Researcher: How does a nanobody grip a site that combines a short strand, charged loops and a partly hydrophobic helix face? The target is a bacterial HIT domain-containing protein.

Target sequence: MQNVIYKDRDIYIEKQESQIPWLKIFTTEPYKELGDLPKELRVRLWDIYDIVESEMKSYYKPTKINMASFANIVSRVHIHVMARFEDDSHYPNPMWGEKLREATIELPDDKEFFERLVKALNS

Starting nanobody: QVQLVEYGGGSVQAGGYLRLSCVASGSDLSNYNRGWYRQAPGKERELVASIFPGGYAEYADSVKGRFTISRDNAKNTVYLQMNSLKPEDTAVYYCAASLLVSSPPDYWGQGTQVTVSS

This is the structural model for those sequences.
């Protein structure tokens, strides 16, 4: 387990290394499909997504938030949450699509973002 | 300047118990992951237990069921209750703090010796 920012009995959040802010929200127990989640866990996962999206928007001021769930390689439920910018390497393509440009995105300190996020998740 | 200071190390016989504490100063670490590592002579430092800001704890297989990590954010302190100690638990124990659970931690304590004799 690497780059974990937050973990409780229901979910944990990992940082994905990238030029853009990118987090992955996992269920702590593995499930194959989103539809396999117990109803309470599905509600909790969406509540966590809402907090992550809100904190990313307020801190990074991105053009758009992208959310995706694939799990083809790691076959367990997780949700990607990405802060996208018009000048990032792939915009408007998804990050798994064709790279359109070389880009360096100037971002504020990510340690402060993580502190804010953890505080919001524990409140 | 953040400082971590360990307390509670010492010598005990096998089957005994010890309780370690780690007091942080210089910054409030309530939103940090806190952990205990140990290093035996001639071995690499290894993670023993970690605890997330919300209280979720994880343990190395070798100590699971015997050791308990806990935290008191009001005192900026983390504890390690070590029960049913074995000679192989002999090591210098270090506390650590990280905003991300990654290697290496952001802050380390100076270490405290734990010695378990048979």
């Amino acid at each position: 387990m690497q780059n974990v920012i937050y973990k409780d009995r229901d979910i944990y959040i990992e940082k994905q290394e990238s030029q853009i802010p990118w987090l992955k929200i996992f269920t702590t127990e593995p499930y194959k499909e989103l539809g396999d989640l117990p109803k309470e866990l599905r509600v909790r996962l969406w509540d966590i997504y809402d907090i992550v999206e809100s904190e990313m928007k307020s801190y990074y001021k991105p053009t758009k938030i992208n959310m995706a769930s694939f799990a083809n390689i790691v076959s367990r439920v997780h949700i990607h949450v990405m802060a996208r910018f018009e000048d990032d390497s792939h915009y408007p393509n998804p990050m798994w699509g064709e790279k359109l440009r070389e880009a360096t995105i100037e971002l504020p300190d990510d340690k402060e973002f993580f502190e804010r996020l953890v505080k919001a998740l524990n409140s | 300047q953040v400082q971590l200071v360990e307390y509670g190390g010492g010598s005990v016989q096998a089957g005994g118990y010890l309780r370690l504490s780690c007091v942080a100063s210089g910054s409030d670490l309530s939103n940090y992951n806190r952990g205990w590592y140990r290093q035996a002579p001639g071995k690499e430092r290894e993670l023993v237990a970690s605890i997330f800001p919300g209280g979720y704890a994880e343990y190395a297989d070798s100590v699971k069921g015997r050791f308990t990590i806990s935290r008191d954010n009001a005192k900026n302190t983390v504890y390690l209750q070590m029960n049913s100690l074995k000679p192989e638990d002999t090591a210098v124990y270090y506390c650590a703090a990280s905003l991300l659970v990654s290697s290496p931690p952001d802050y380390w304590g100076q270490g405290t010796q734990v010695t378990v004799s048979s």

Modeller: It has to satisfy backbone hydrogen bonds, charges and nonpolar surface together. All structures and effects here are computed predictions, not measurements. Numbering is sequential along each chain, not an antibody scheme.

Initially, the binder's CDR1 meets the target helix at E115 and V118, CDR2 covers the target from V4 to R9, and CDR3 touches both the helix and the backbone of target V4.

Researcher: What does the binder mutant P53R/D106Y do?

Modeller: The predicted effect is strongly negative. P53 in CDR2 rests on target V118, while D106 in CDR3 only grazes K111. The mutant has no reliable pose, so the cause is unclear.

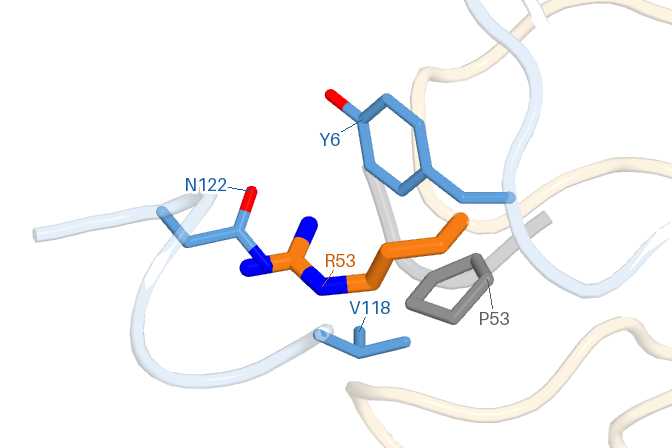
P53R near target Y6, V118 and N122, with the old side chain gray, the new orange and target residues blue. These views use one predicted model apiece and draw its polar contacts as dashes; the text counts only contacts that most of the models share.

Researcher: And Y56H/V101T, in CDR2 and CDR3?

Modeller: Negative, by the prediction. T101 keeps valine's backbone bond to target V4 and adds another, but H56 covers only K7 and D8, whereas tyrosine also reaches R9. The smaller ring may be the cost.

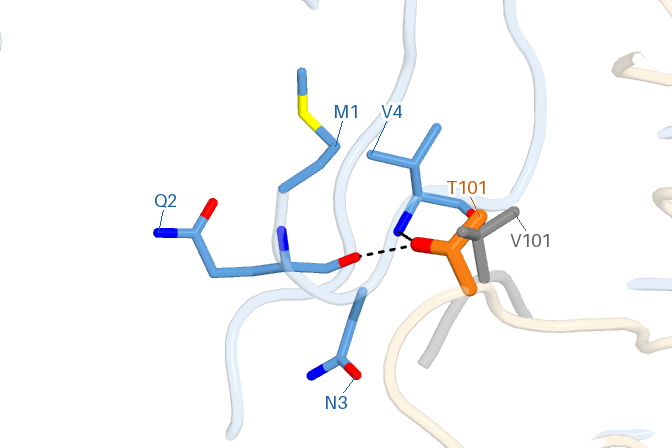
V101T beside target Q2, N3 and V4.

Researcher: What about Y32R in CDR1?

Modeller: The predicted effect is neutral. A hydrogen bond to target E115 becomes a salt bridge, and other contacts appear, but binder L100 leaves target F114. The starting design remains the running best.

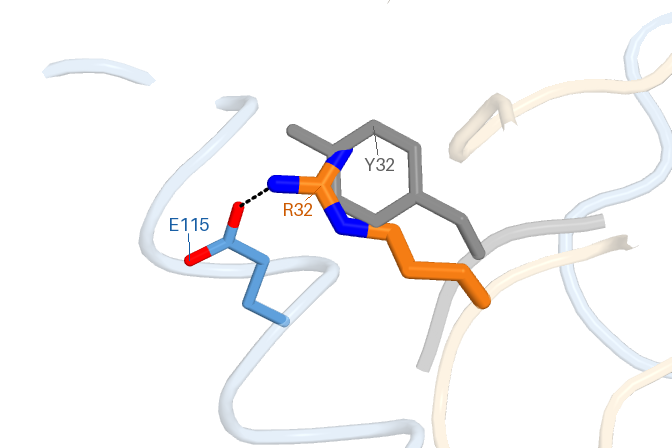
Y32R with target E115.

Researcher: How does N31Y/G55D fare?

Modeller: Its predicted effect is positive, making it the running best. Y31 extends asparagine's contact with target V118 to K119, plausibly because a ring covers more helix. D55 only brushes K7, though neighbouring binder G54 gains a backbone bond to it. Neither mutation is isolated.

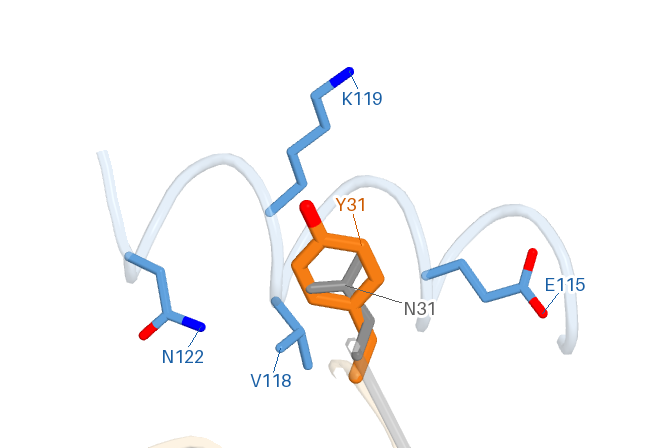
N31Y against target E115, V118, K119 and N122.

Researcher: And P53E/L99K?

Modeller: A large negative effect is predicted. In CDR3, K99 forms a salt bridge with target E115 but gives up leucine's contacts with K111 and F114. The pose shifts, E53 trades V118 for N122, and binder Y31 also leaves V118. Charge seems a poor substitute for this nonpolar packing.

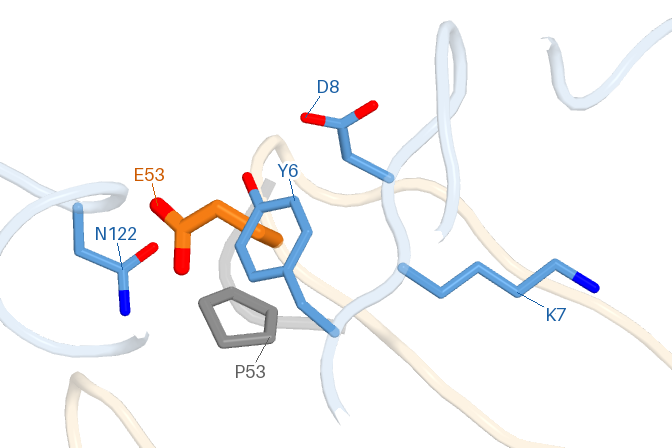
P53E near target Y6, K7, D8 and N122, with the old binder laid onto the new pose.

Researcher: What happens with G54Y/Y56V?

Modeller: The prediction is strongly negative, and no dependable pose emerges. Beforehand, G54 bonds to the backbone of target K7, and Y56 covers K7, D8, R9 and T28. Either mutation could disrupt that.

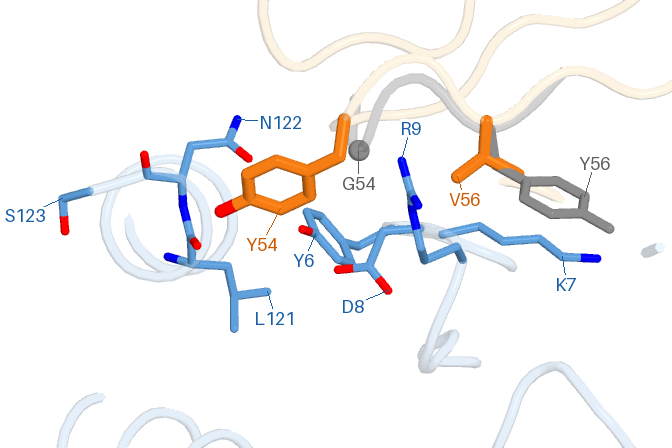
G54Y/Y56V laid onto the earlier pose, near target Y6 to R9 and L121 to S123.

Researcher: And Y56I alone?

Modeller: Strongly negative in the prediction. Isoleucine still touches target K7, D8 and R9 but misses T28, and binder L100 loses N3 and K15. A flat ring probably lies along this polar loop better than a branched chain.

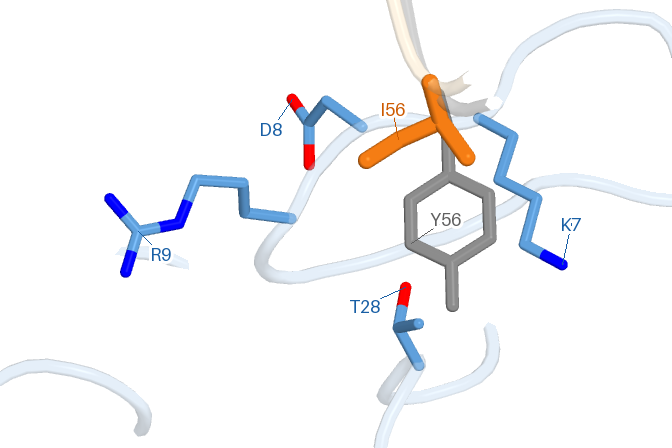
Y56I with target K7, D8, R9 and T28.

Researcher: What does G54R/V101A give?

Modeller: A positive predicted effect, and a new running best. The pose shifts. R54 gives up glycine's bond to target K7 but packs against D8, bonds to the R9 backbone and pairs with D10, despite like charges nearby at R9 and R44. A101 bonds to the backbones of V4 and I5 instead of N3 and V4, and touches Y6. Either could drive the gain.

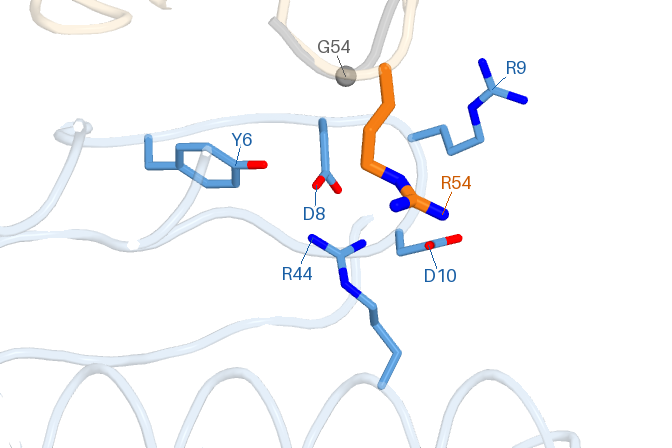
G54R among target D8, R9, D10 and R44, with the old binder laid onto the new pose.

Researcher: How about P53A?

Modeller: The predicted effect is positive, so this mutant becomes the running best. A53 stays against target Y6, leaves N122 and gains a backbone bond to K7, plausibly through the amide hydrogen that proline lacks. Binder Y31 gains a hydrogen bond to E115 and contact with V118. R54 loses its R9 and D10 interactions, so that salt bridge looks dispensable.

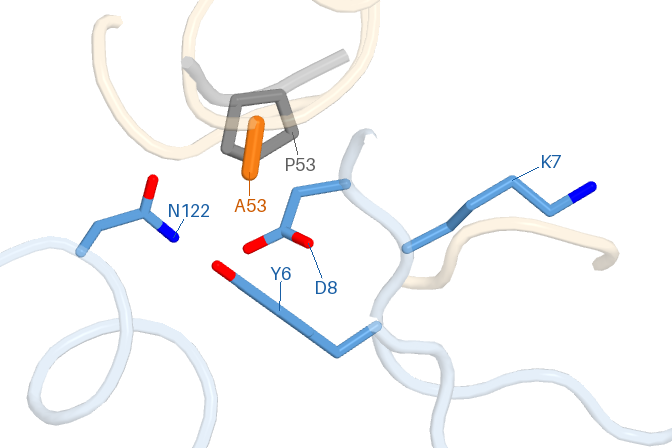
P53A beside target Y6, K7, D8 and N122.

Researcher: And D55N?

Modeller: Essentially no change is predicted. Both residues merely skim target R9, so the charge probably matters little. The running best keeps D55.

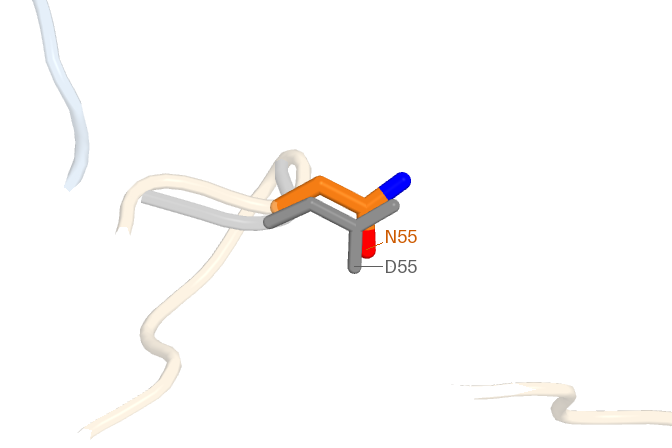
D55N, with no target residue close enough to be drawn.

Researcher: What comes of Y56F/A101L?

Modeller: Here the predicted effect is negative. F56 keeps tyrosine's contacts and adds target T28, but L101 loses alanine's backbone bonds to V4 and I5 and its contact with Y6. Binder S102 and Y31 also lose hydrogen bonds. Leucine may crowd the strand, though the missing hydroxyl could contribute.

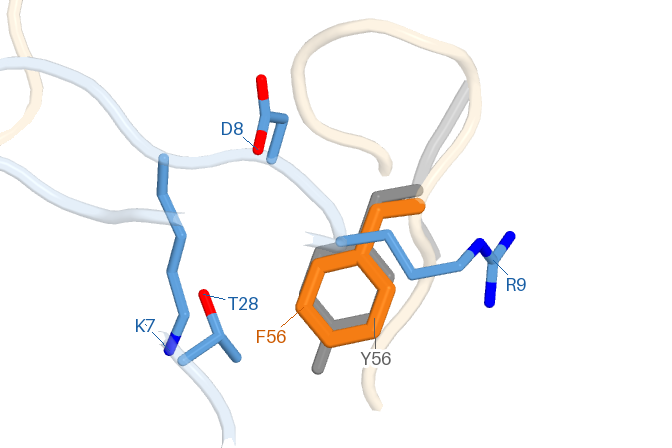
Y56F with target K7, D8, R9 and T28.

Researcher: And Y31E/R54M?

Modeller: That pair is predicted to have a negative effect. E31 retains target K119 and N122 but loses V118 and the bond to E115, which it may repel. M54 keeps D8, leaves R44 and bonds to the R9 backbone. Removing the like-charge pair evidently does not compensate.

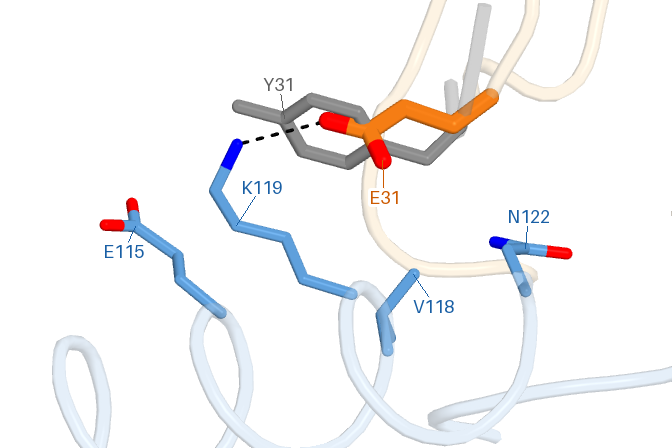
Y31E facing target E115, V118, K119 and N122.

Researcher: What does S102P in CDR3 do?

Modeller: Its predicted effect is large and negative. Serine bonds to the backbones of target Q2 and V4, whereas proline makes no lasting contact, probably because it has neither a hydroxyl nor an amide hydrogen. Binder Y31 also loses its bond to E115.

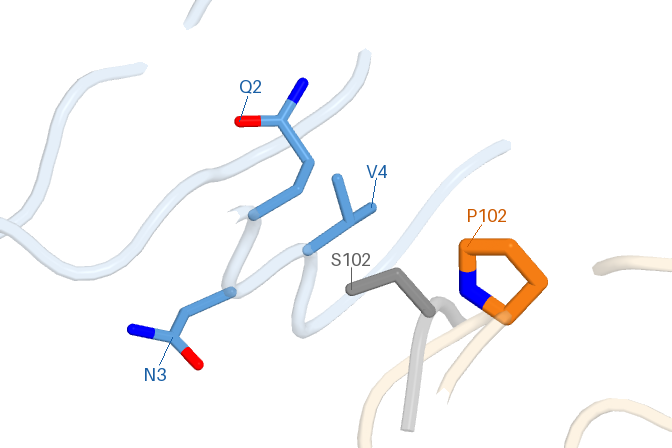
S102P beside target Q2, N3 and V4.

Researcher: And A101V/S102T?

Modeller: Neutral, as predicted effects go. V101 loses the backbone bond to target I5 but adds contact with K7. T102 keeps serine's bonds to V4 and packs against Q2 instead of bonding to it. The trades may balance, and neither is kept.

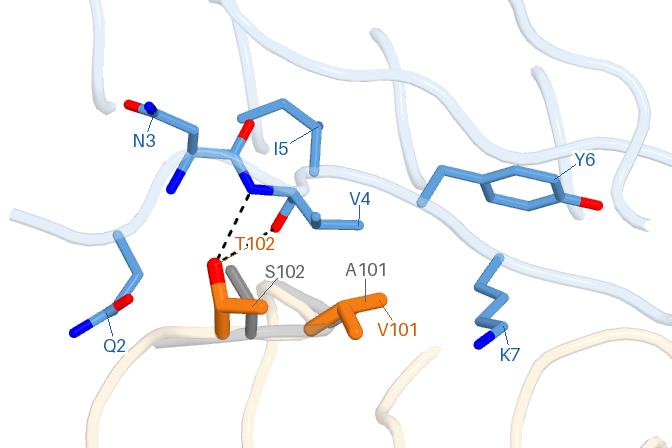
A101V/S102T along target Q2 to K7.

Researcher: How does L100E/S102D compare?

Modeller: The prediction is about level with the running best. E100 stays on target I5 and exchanges F114 for a salt bridge with K15. D102 loses serine's side-chain bonds but keeps the backbone pairing with V4 and bridges to K7. The new ion pairs may only offset the losses.

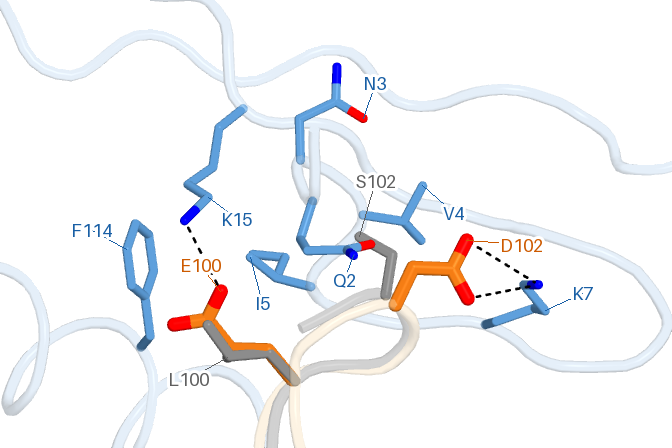
L100E/S102D near target V4, I5, K7, K15 and F114.

Researcher: And S102T by itself?

Modeller: The predicted effect is neutral. Threonine loses the bond to target Q2 but keeps both bonds to V4, which suggests V4 is the more important partner. S102 stays.

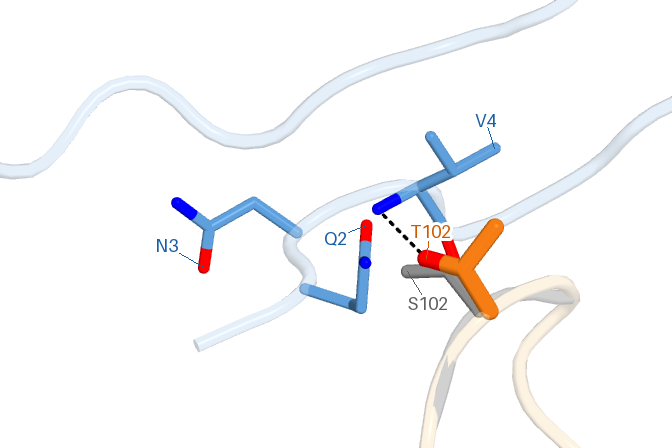
S102T beside target Q2, N3 and V4.

Researcher: Which design is best overall?

Modeller: The mutant carrying N31Y/P53A/G54R/G55D/V101A. Its predicted effect relative to the start is strongly positive, and its modelled interface is confident.

Final sequence: QVQLVEYGGGSVQAGGYLRLSCVASGSDLSYYNRGWYRQAPGKERELVASIFARDYAEYADSVKGRFTISRDNAKNTVYLQMNSLKPEDTAVYYCAASLLASSPPDYWGQGTQVTVSS

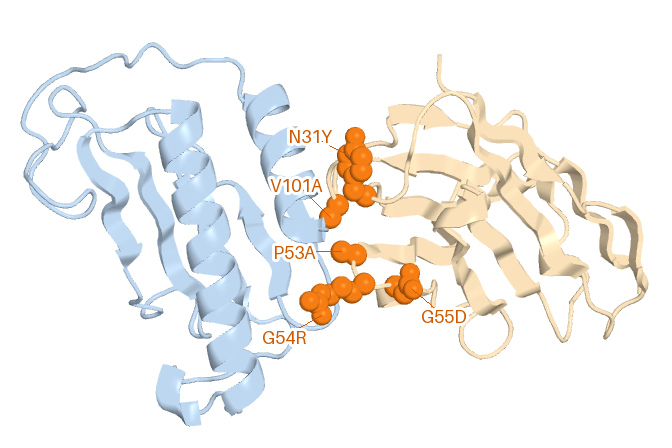
The final complex, with the target pale blue, the binder pale orange and side chains differing from the start as orange spheres.

Researcher: So what does this target want from a binder?

Modeller: The predictions favor backbone pairing with target V4 to K7. That means alanine rather than proline at binder 53, a compact alanine or valine at 101, and a residue at 102 that keeps its amide hydrogen, such as serine or threonine.

They also favor tyrosine at binder 56 across the target's K7 to R9 loop, where F52 and E58 also engage K7. Y31 and L99 against the target helix, and R54 against D8, belong to the favored design, although their support comes from paired mutations.

Avoid proline at 102 and branched aliphatic residues at 56, and be wary of charge at 31, 53 or 99 and leucine at 101. Extra salt bridges are not enough: in these predictions, fit and backbone hydrogen bonds appear to matter more.